Mutational analysis of a minibinder against a bacterial nucleoid-associated protein

The target is a nucleoid-associated protein from candidate-phylum bacteria, or possibly one domain of it.

Target sequence: MFSKMKDLYNMQKQAKAMKKELQSTLVEAEVGGVLVTLNLEMNMVDLKIAPEALTAGVTALENNIKEAYQKARKKAEELAAVKMKDIMGGMGLPGM

Starting binder sequence: DIDELAAEFRRFDGGDANRELKEIIRIFSRFEERLRRERAREMKRRRDSEEDEELRKIMEDILEVLEHLRRLMLRIYRSNKND

Co-folded model of the target and the binder:
């Protein structure tokens, strides 16, 4: 499978770049003045609530936060799947 | 690990996007298993040279990333299945 150190060094470099790409790629969604930002590993990197969003009341604000998160997560999941498929093609993994 | 993935793979029967995710997960699993076997062989050699330690670290770094990505894909796959 791996006959050369050079092949392993290249694989390590590509693997690290792949993880960094997923960590550094961001998606956003906004609902009712709530802006949620996730990376492609589904970590929330930012949450911003406009002052106007506070006027909707606690229940509406809570629902807007949940909705914004769910929308951002769907975007992140779709893009992450596309990115991982593309990266695998470039890595030359067995079976590709 | 592989047995668990194979069982999930056989149970699921979904659309084209989910099929691609299952295939990618399977490929990652096979590659991880090959690399684990290679790492185990290197540990049995009982060599402590600087190059042997570097080789083991490189394989470990690759495995860590592959496992992470496989787990991420599995979460996405389960999310798509459950709506």
């Amino acid at each position: 499978m791996f006959s050369k150190m050079k092949d392993l060094y290249n694989m390590q470099k590509q693997a690290k770049a792949m993880k960094k790409e997923l960590q550094s790629t961001l998606v956003e969604a906004e609902v009712g003045g709530v802006l949620v930002t996730l990376n492609l590993e589904m970590n929330m990197v930012d949450l911003k609530i406009a002052p106007e969003a506070l006027t909707a009341g606690v229940t509406a604000l809570e629902n807007n936060i949940k909705e914004a998160y769910q929308k951002a997560r769907k975007k992140a999941e779709e893009l992450a799947a596309v990115k991982m498929k593309d990266i695998m093609g470039g890595m030359g993994l067995p079976g590709m | 690990d592989i047995d668990e993935l194979a069982a999930e793979f056989r149970r699921f029967d979904g659309g084209d996007a989910n099929r691609e995710l299952k295939e990618i997960i399977r490929i990652f699993s096979r590659f991880e298993e090959r690399l684990r076997r290679e790492r185990a062989r290197e540990m049995k050699r009982r060599r402590d040279s600087e190059e042997d330690e570097e080789l083991r670290k490189i394989m470990e770094d690759i495995l860590e990333v592959l496992e992470h990505l496989r787990r991420l894909m599995l979460r996405i796959y389960r999310s798509n299945k459950n709506d």

All structures and binding effects described here are computed, not measured.

Round 1 introduces H68E into helix 3 of the starting binder, the first parent sequence. The variant is predicted to be the weaker binder. H68 rests against target K19 and hydrogen bonds to target E41. Glutamate forms a salt bridge with K19 but loses the hydrogen bond and brings a negative charge close to E41, which probably outweighs the gain.

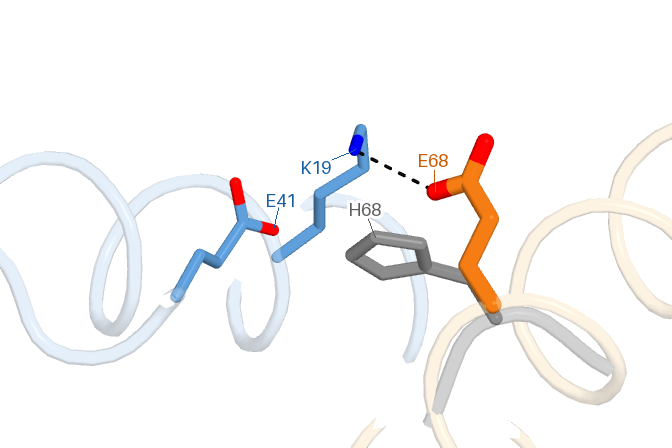
H68E beside target K19 and E41, with the old side chain in gray, the new one in orange and target residues in blue. Throughout, dashed lines are the polar contacts of just the one model drawn; some don't hold up in repeat predictions, and the text doesn't count them.

Round 2 tests L72I in helix 3. The variant is expected to fall short of the parent sequence in binding. Leucine touches target E41 and M84, whereas isoleucine retains only M84, and binder I76 loses target M42. Branching nearer the backbone appears to suit this site poorly.

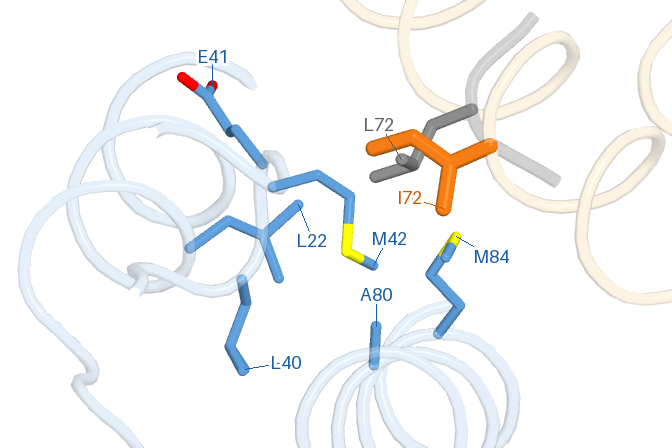
L72I with target L22, E41, M42 and M84.

In round 3, I76M in helix 3 weakens the modelled interaction. Both side chains lie against target M42 and E77, so the local contacts do not explain the result. Binder L72 does lose target M84, suggesting that the flexible methionine alters neighboring packing.

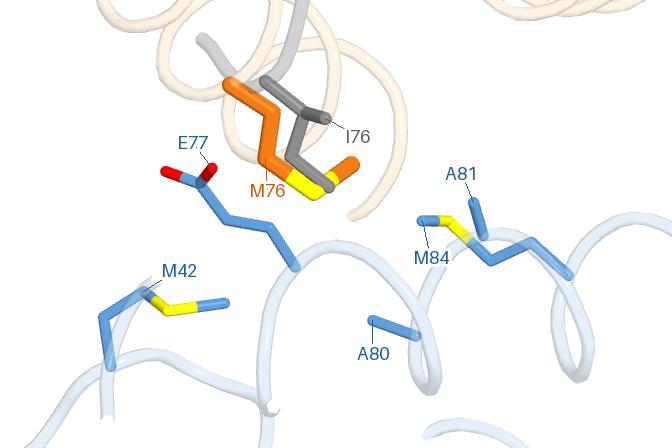
I76M with target M42, E77 and M84.

Round 4 makes V65I in helix 3, and the variant is predicted to be the stronger binder. Valine reaches only target A15, while isoleucine extends to K16 and K19. The added methylene probably buries more surface against the hydrocarbon stems of these lysines. This variant becomes the parent sequence.

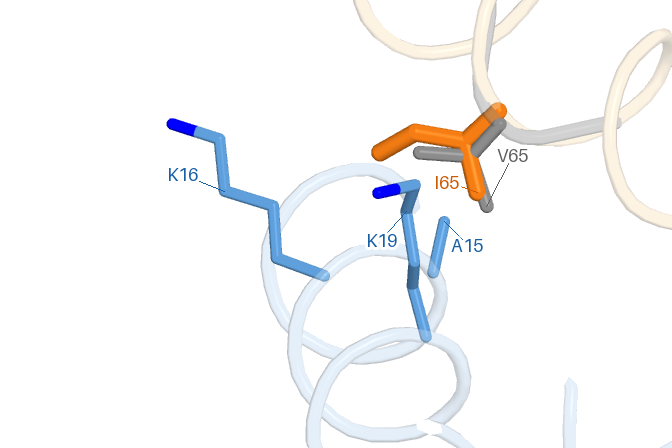
V65I with target A15, K16 and K19.

Round 5 combines L55A, L66F and L69I, all in helix 3. The variant is expected to surpass the parent sequence. L66 has no persistent target contact, but phenylalanine reaches target A15. I69 retains the leucine's contacts with target M18 and M84, and A55 keeps target M5 while giving up L8. Binder F28 and L72 also gain target M18 and L22, respectively. Better hydrophobic filling is a plausible cause, although no single mutation can be credited. All three are carried forward.

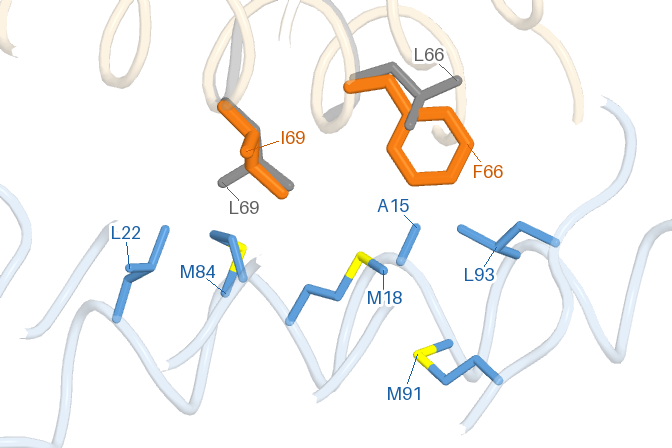
L69I and L66F with target A15, M18, L22 and M84.

With E20I in helix 2, round 6 leaves the predicted interaction about the same. E20 lies along target K85 and forms a salt bridge with it; isoleucine keeps only the nonpolar contact. The charge pair seems to contribute little, as is common at solvent-exposed sites. The parent sequence is unchanged.

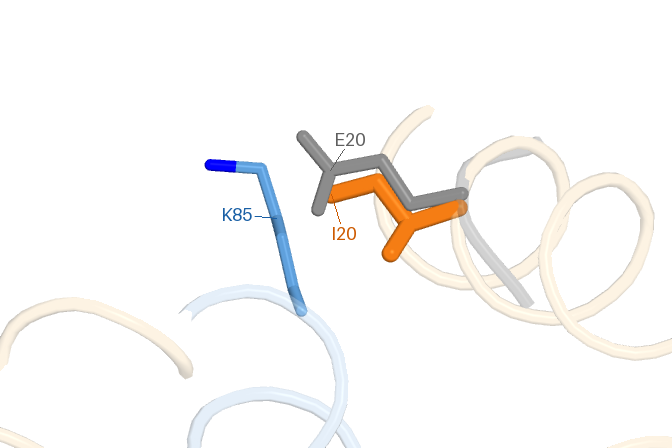
E20I with target K85.

Round 7 introduces I2L in helix 1, R34Q in helix 2 and I69K in helix 3. The variant is predicted to be a much weaker binder, and no reliable complex is obtained. In the parent sequence, I2 touches target L79, R34 grazes target P94 and G95, and I69 sits against target M18 and M84. A charge placed between these methionines is the likeliest cause, but it is not tested alone.

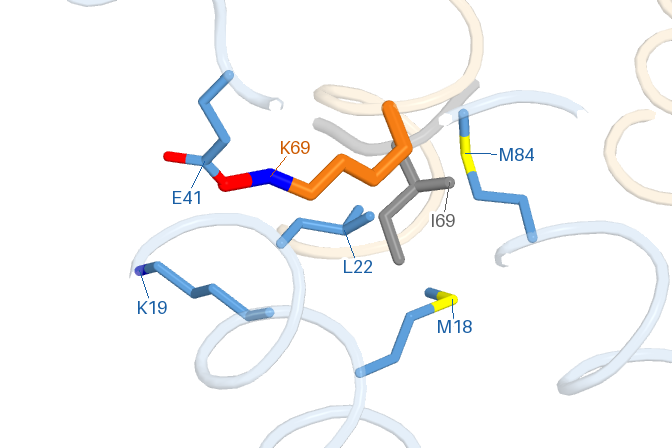
I69K with target M18, L22 and M84.

Given L21Q in helix 2, the round 8 variant is expected to fall far short of the parent sequence. Leucine contacts target A81, which glutamine only brushes. Binder I2, F9 and R10 also lose target L79, A81 and E78, respectively. This suggests that a hydrophobic residue at position 21 helps hold helix 1 against the target.

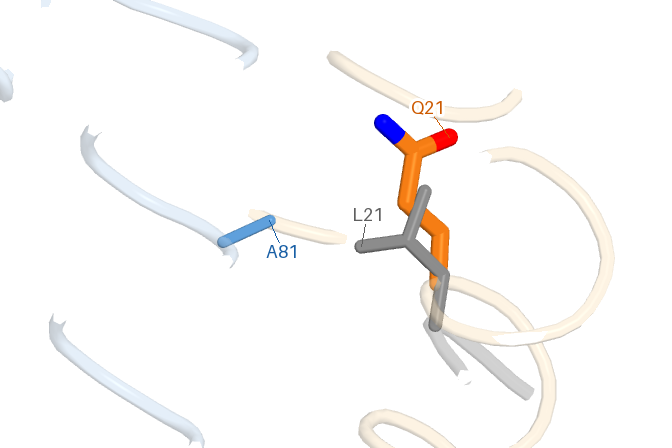
L21Q with target A81.

In round 9, F28D in helix 2 together with D52I and I62G in helix 3 greatly weakens the modelled interaction. No binding mode can be assigned with confidence. In the parent sequence, F28 contacts target M18 and M88, I62 contacts target M11 and Q12, and D52 is marginal, near target M1. Losing two hydrophobic side chains probably matters most, and glycine may also destabilize the helix, but these effects cannot be separated.

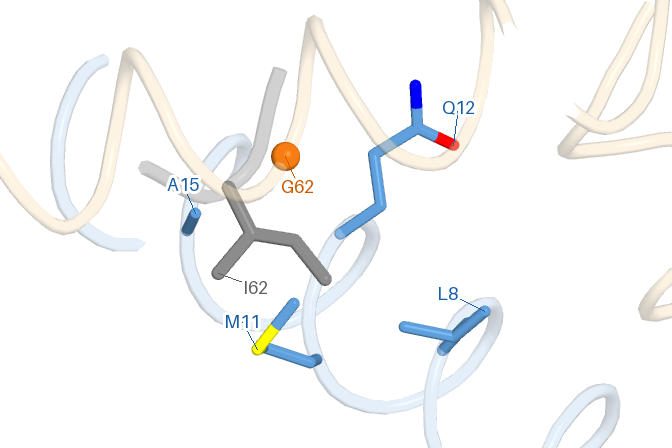
I62G with target L8, M11, Q12 and A15.

Round 10 tests L21I in helix 2, giving a variant predicted to be neither stronger nor weaker. Isoleucine preserves the contact with target A81, and helix 1 keeps its contacts. Read alongside L21Q, this suggests that hydrophobic bulk matters more here than exact shape. The parent sequence keeps leucine.

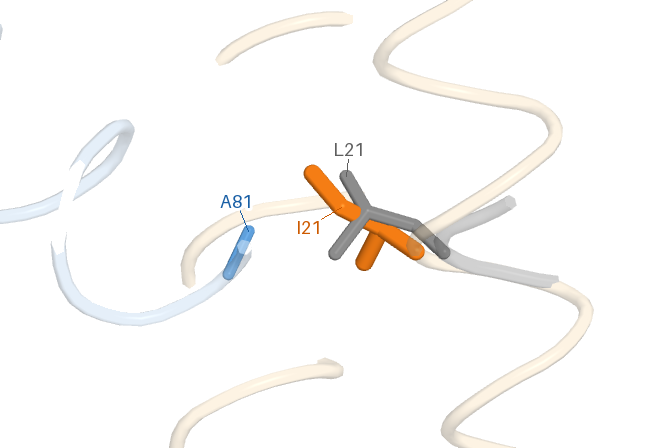
L21I with target A81.

Round 11 combines E38A in helix 2 with E51D and E54R in helix 3. The variant is expected to roughly equal the parent sequence. A38 gives up a salt bridge to target K4, D51 largely withdraws from target M5, and R54 stays against M5 but loses a hydrogen bond to target Y9. These peripheral polar contacts appear dispensable as a group. None of the mutations is retained.

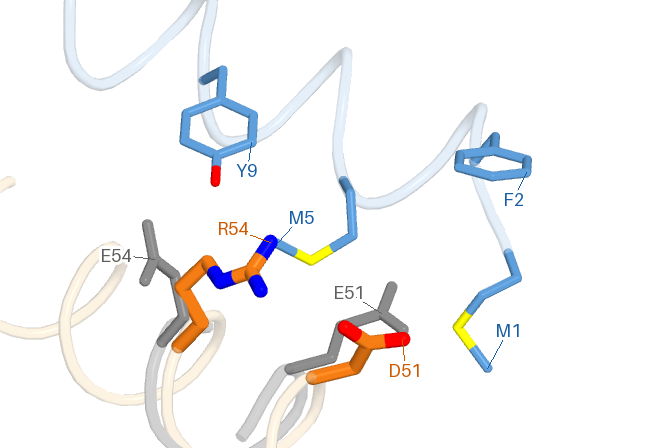
E54R and E51D with target M5 and Y9.

In round 12, L21V and F28Q in helix 2, with D83N at the C terminus, sharply weaken the predicted interaction. The shorter V21 no longer holds target A81, Q28 keeps target M88 but loses M18, and N83 lacks the aspartate's salt bridge to target K74. Binder I2 and F9 lose target contacts, much as with L21Q. Reduced hydrophobic bulk at positions 21 and 28 is a reasonable explanation, though the individual contributions are unknown.

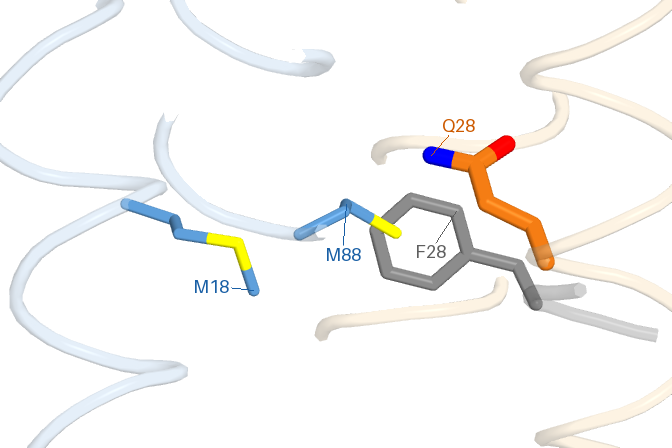
F28Q with target M18 and M88.

Round 13 makes I62V in helix 3. The variant is predicted to bind about as well as the parent sequence. Valine maintains the contacts with target M11 and Q12, so a smaller branched side chain seems sufficient. Isoleucine stays in place.

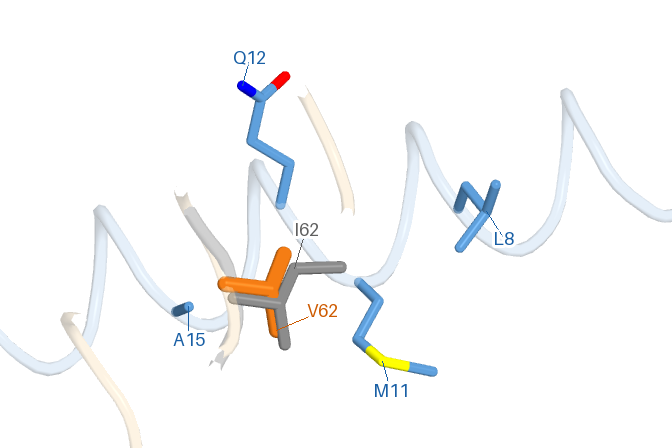
I62V with target M11 and Q12.

Given D3T in helix 1 and E51Q and E54D in helix 3, the round 14 variant is expected to match the parent sequence. T3 loses a faint contact with target K75. Q51 and D54 only skim target M5, and the hydrogen bond from position 54 to target Y9 disappears. As in round 11, this edge of the interface appears tolerant. The mutations are not kept.

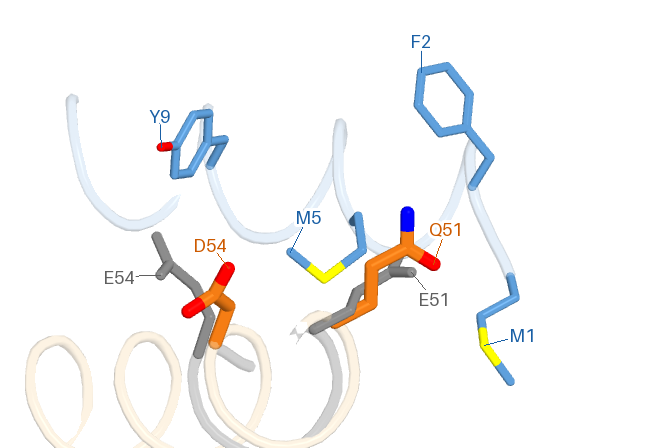
E51Q and E54D with target M5 and Y9.

In round 15, F31L in helix 2 with I58V and M73F in helix 3 strengthens the modelled interaction. L31 touches target L93 in place of M11 and P94, and V58 preserves the contacts with target L8, Y9 and Q12. F73 adds target A81 to the methionine's A80 and M84. Binder I24 gains target A81 as L21 loses it, and binder F28 gains target M84. The aromatic ring may fill the space over the small alanines more completely, but the gain belongs to the combination, which becomes the parent sequence.

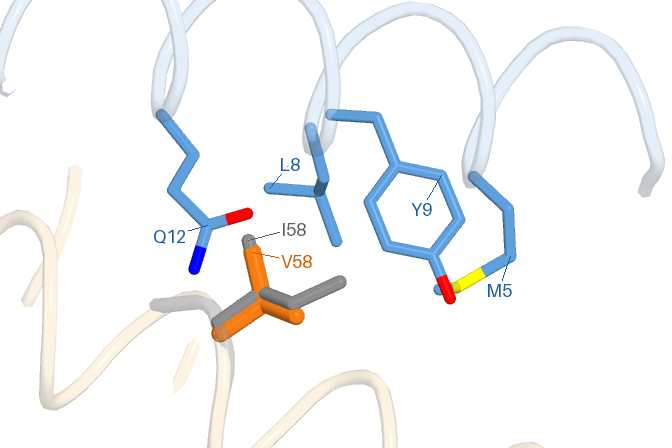
I58V with target L8, Y9 and Q12.

Round 16 tests E20I in helix 2 of this new parent sequence. The variant is predicted to be neither stronger nor weaker. The salt bridge to target K85 is lost, and isoleucine makes only glancing contact with target A81 and K85. The result agrees with round 6, and glutamate is retained.

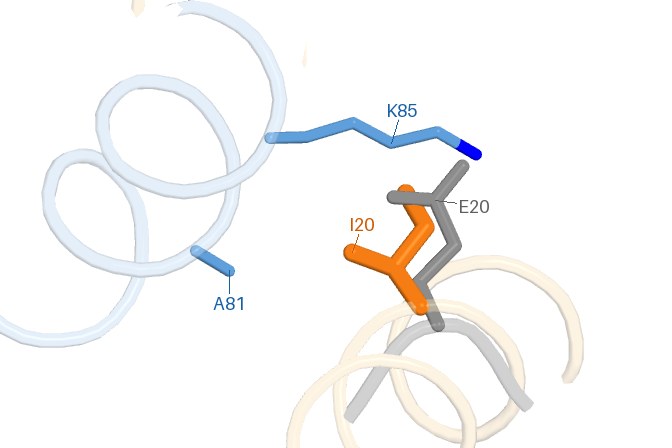
E20I with target A81 and K85.

Round 17 introduces G14D in the loop between helices 1 and 2. The variant is expected to bind about as well as the parent sequence. Neither residue makes lasting contact with the target, which is consistent with the lack of effect. The mutation is not adopted.

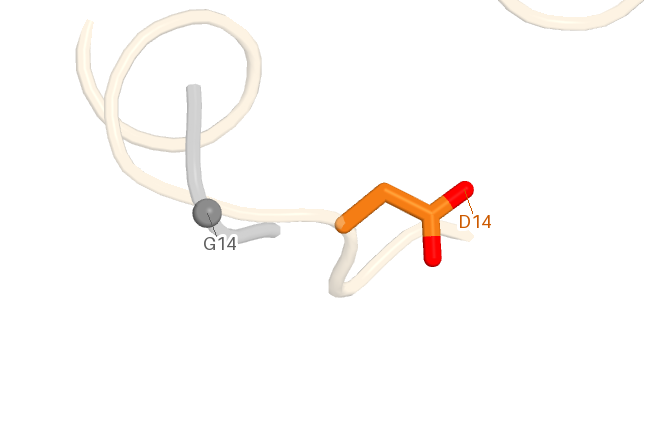
G14D, with the old binder superimposed on the new pose and no target residue near enough to draw.

The best design is the round 15 variant, which carries F31L, L55A, I58V, V65I, L66F, L69I and M73F. It is predicted to bind far better than the starting binder, and its interface is modelled with confidence.

Final binder sequence: DIDELAAEFRRFDGGDANRELKEIIRIFSRLEERLRRERAREMKRRRDSEEDEEARKVMEDILEIFEHIRRLFLRIYRSNKND

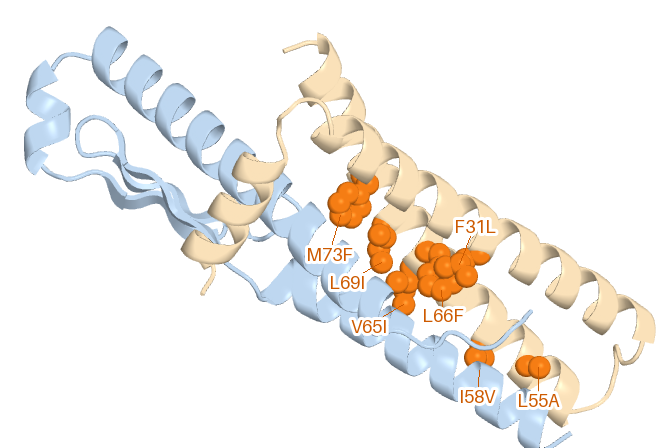
The final complex, with the target in pale blue, the binder in pale orange and side chains that differ from the start as orange spheres.

The predictions favor a continuous hydrophobic face against the target's methionine-rich helices. Binder I24, F28, I69 and F73 together cover target M18, A80, A81, M84 and M88, while I62, I65 and F66 cover the stretch from target M11 to K19. Isoleucine is preferred to valine at position 65, leucine to isoleucine at 72, and isoleucine to methionine at 76, whereas isoleucine and valine both serve at 62. The aromatics at 66 and 73 are favored within the combinations tested. Position 21 accepts leucine or isoleucine, apparently supporting the contacts of helix 1 with target E78 to V82.

Among polar residues, the predictions favor histidine over glutamate at position 68, next to target E41. The polar contacts at positions 20, 38, 51 and 54 appear replaceable. The main substitutions to avoid are those that put polar or charged side chains into the hydrophobic face or strip it of bulk. That evidence is direct for glutamine at position 21 and comes from combined mutations at positions 28, 62 and 69.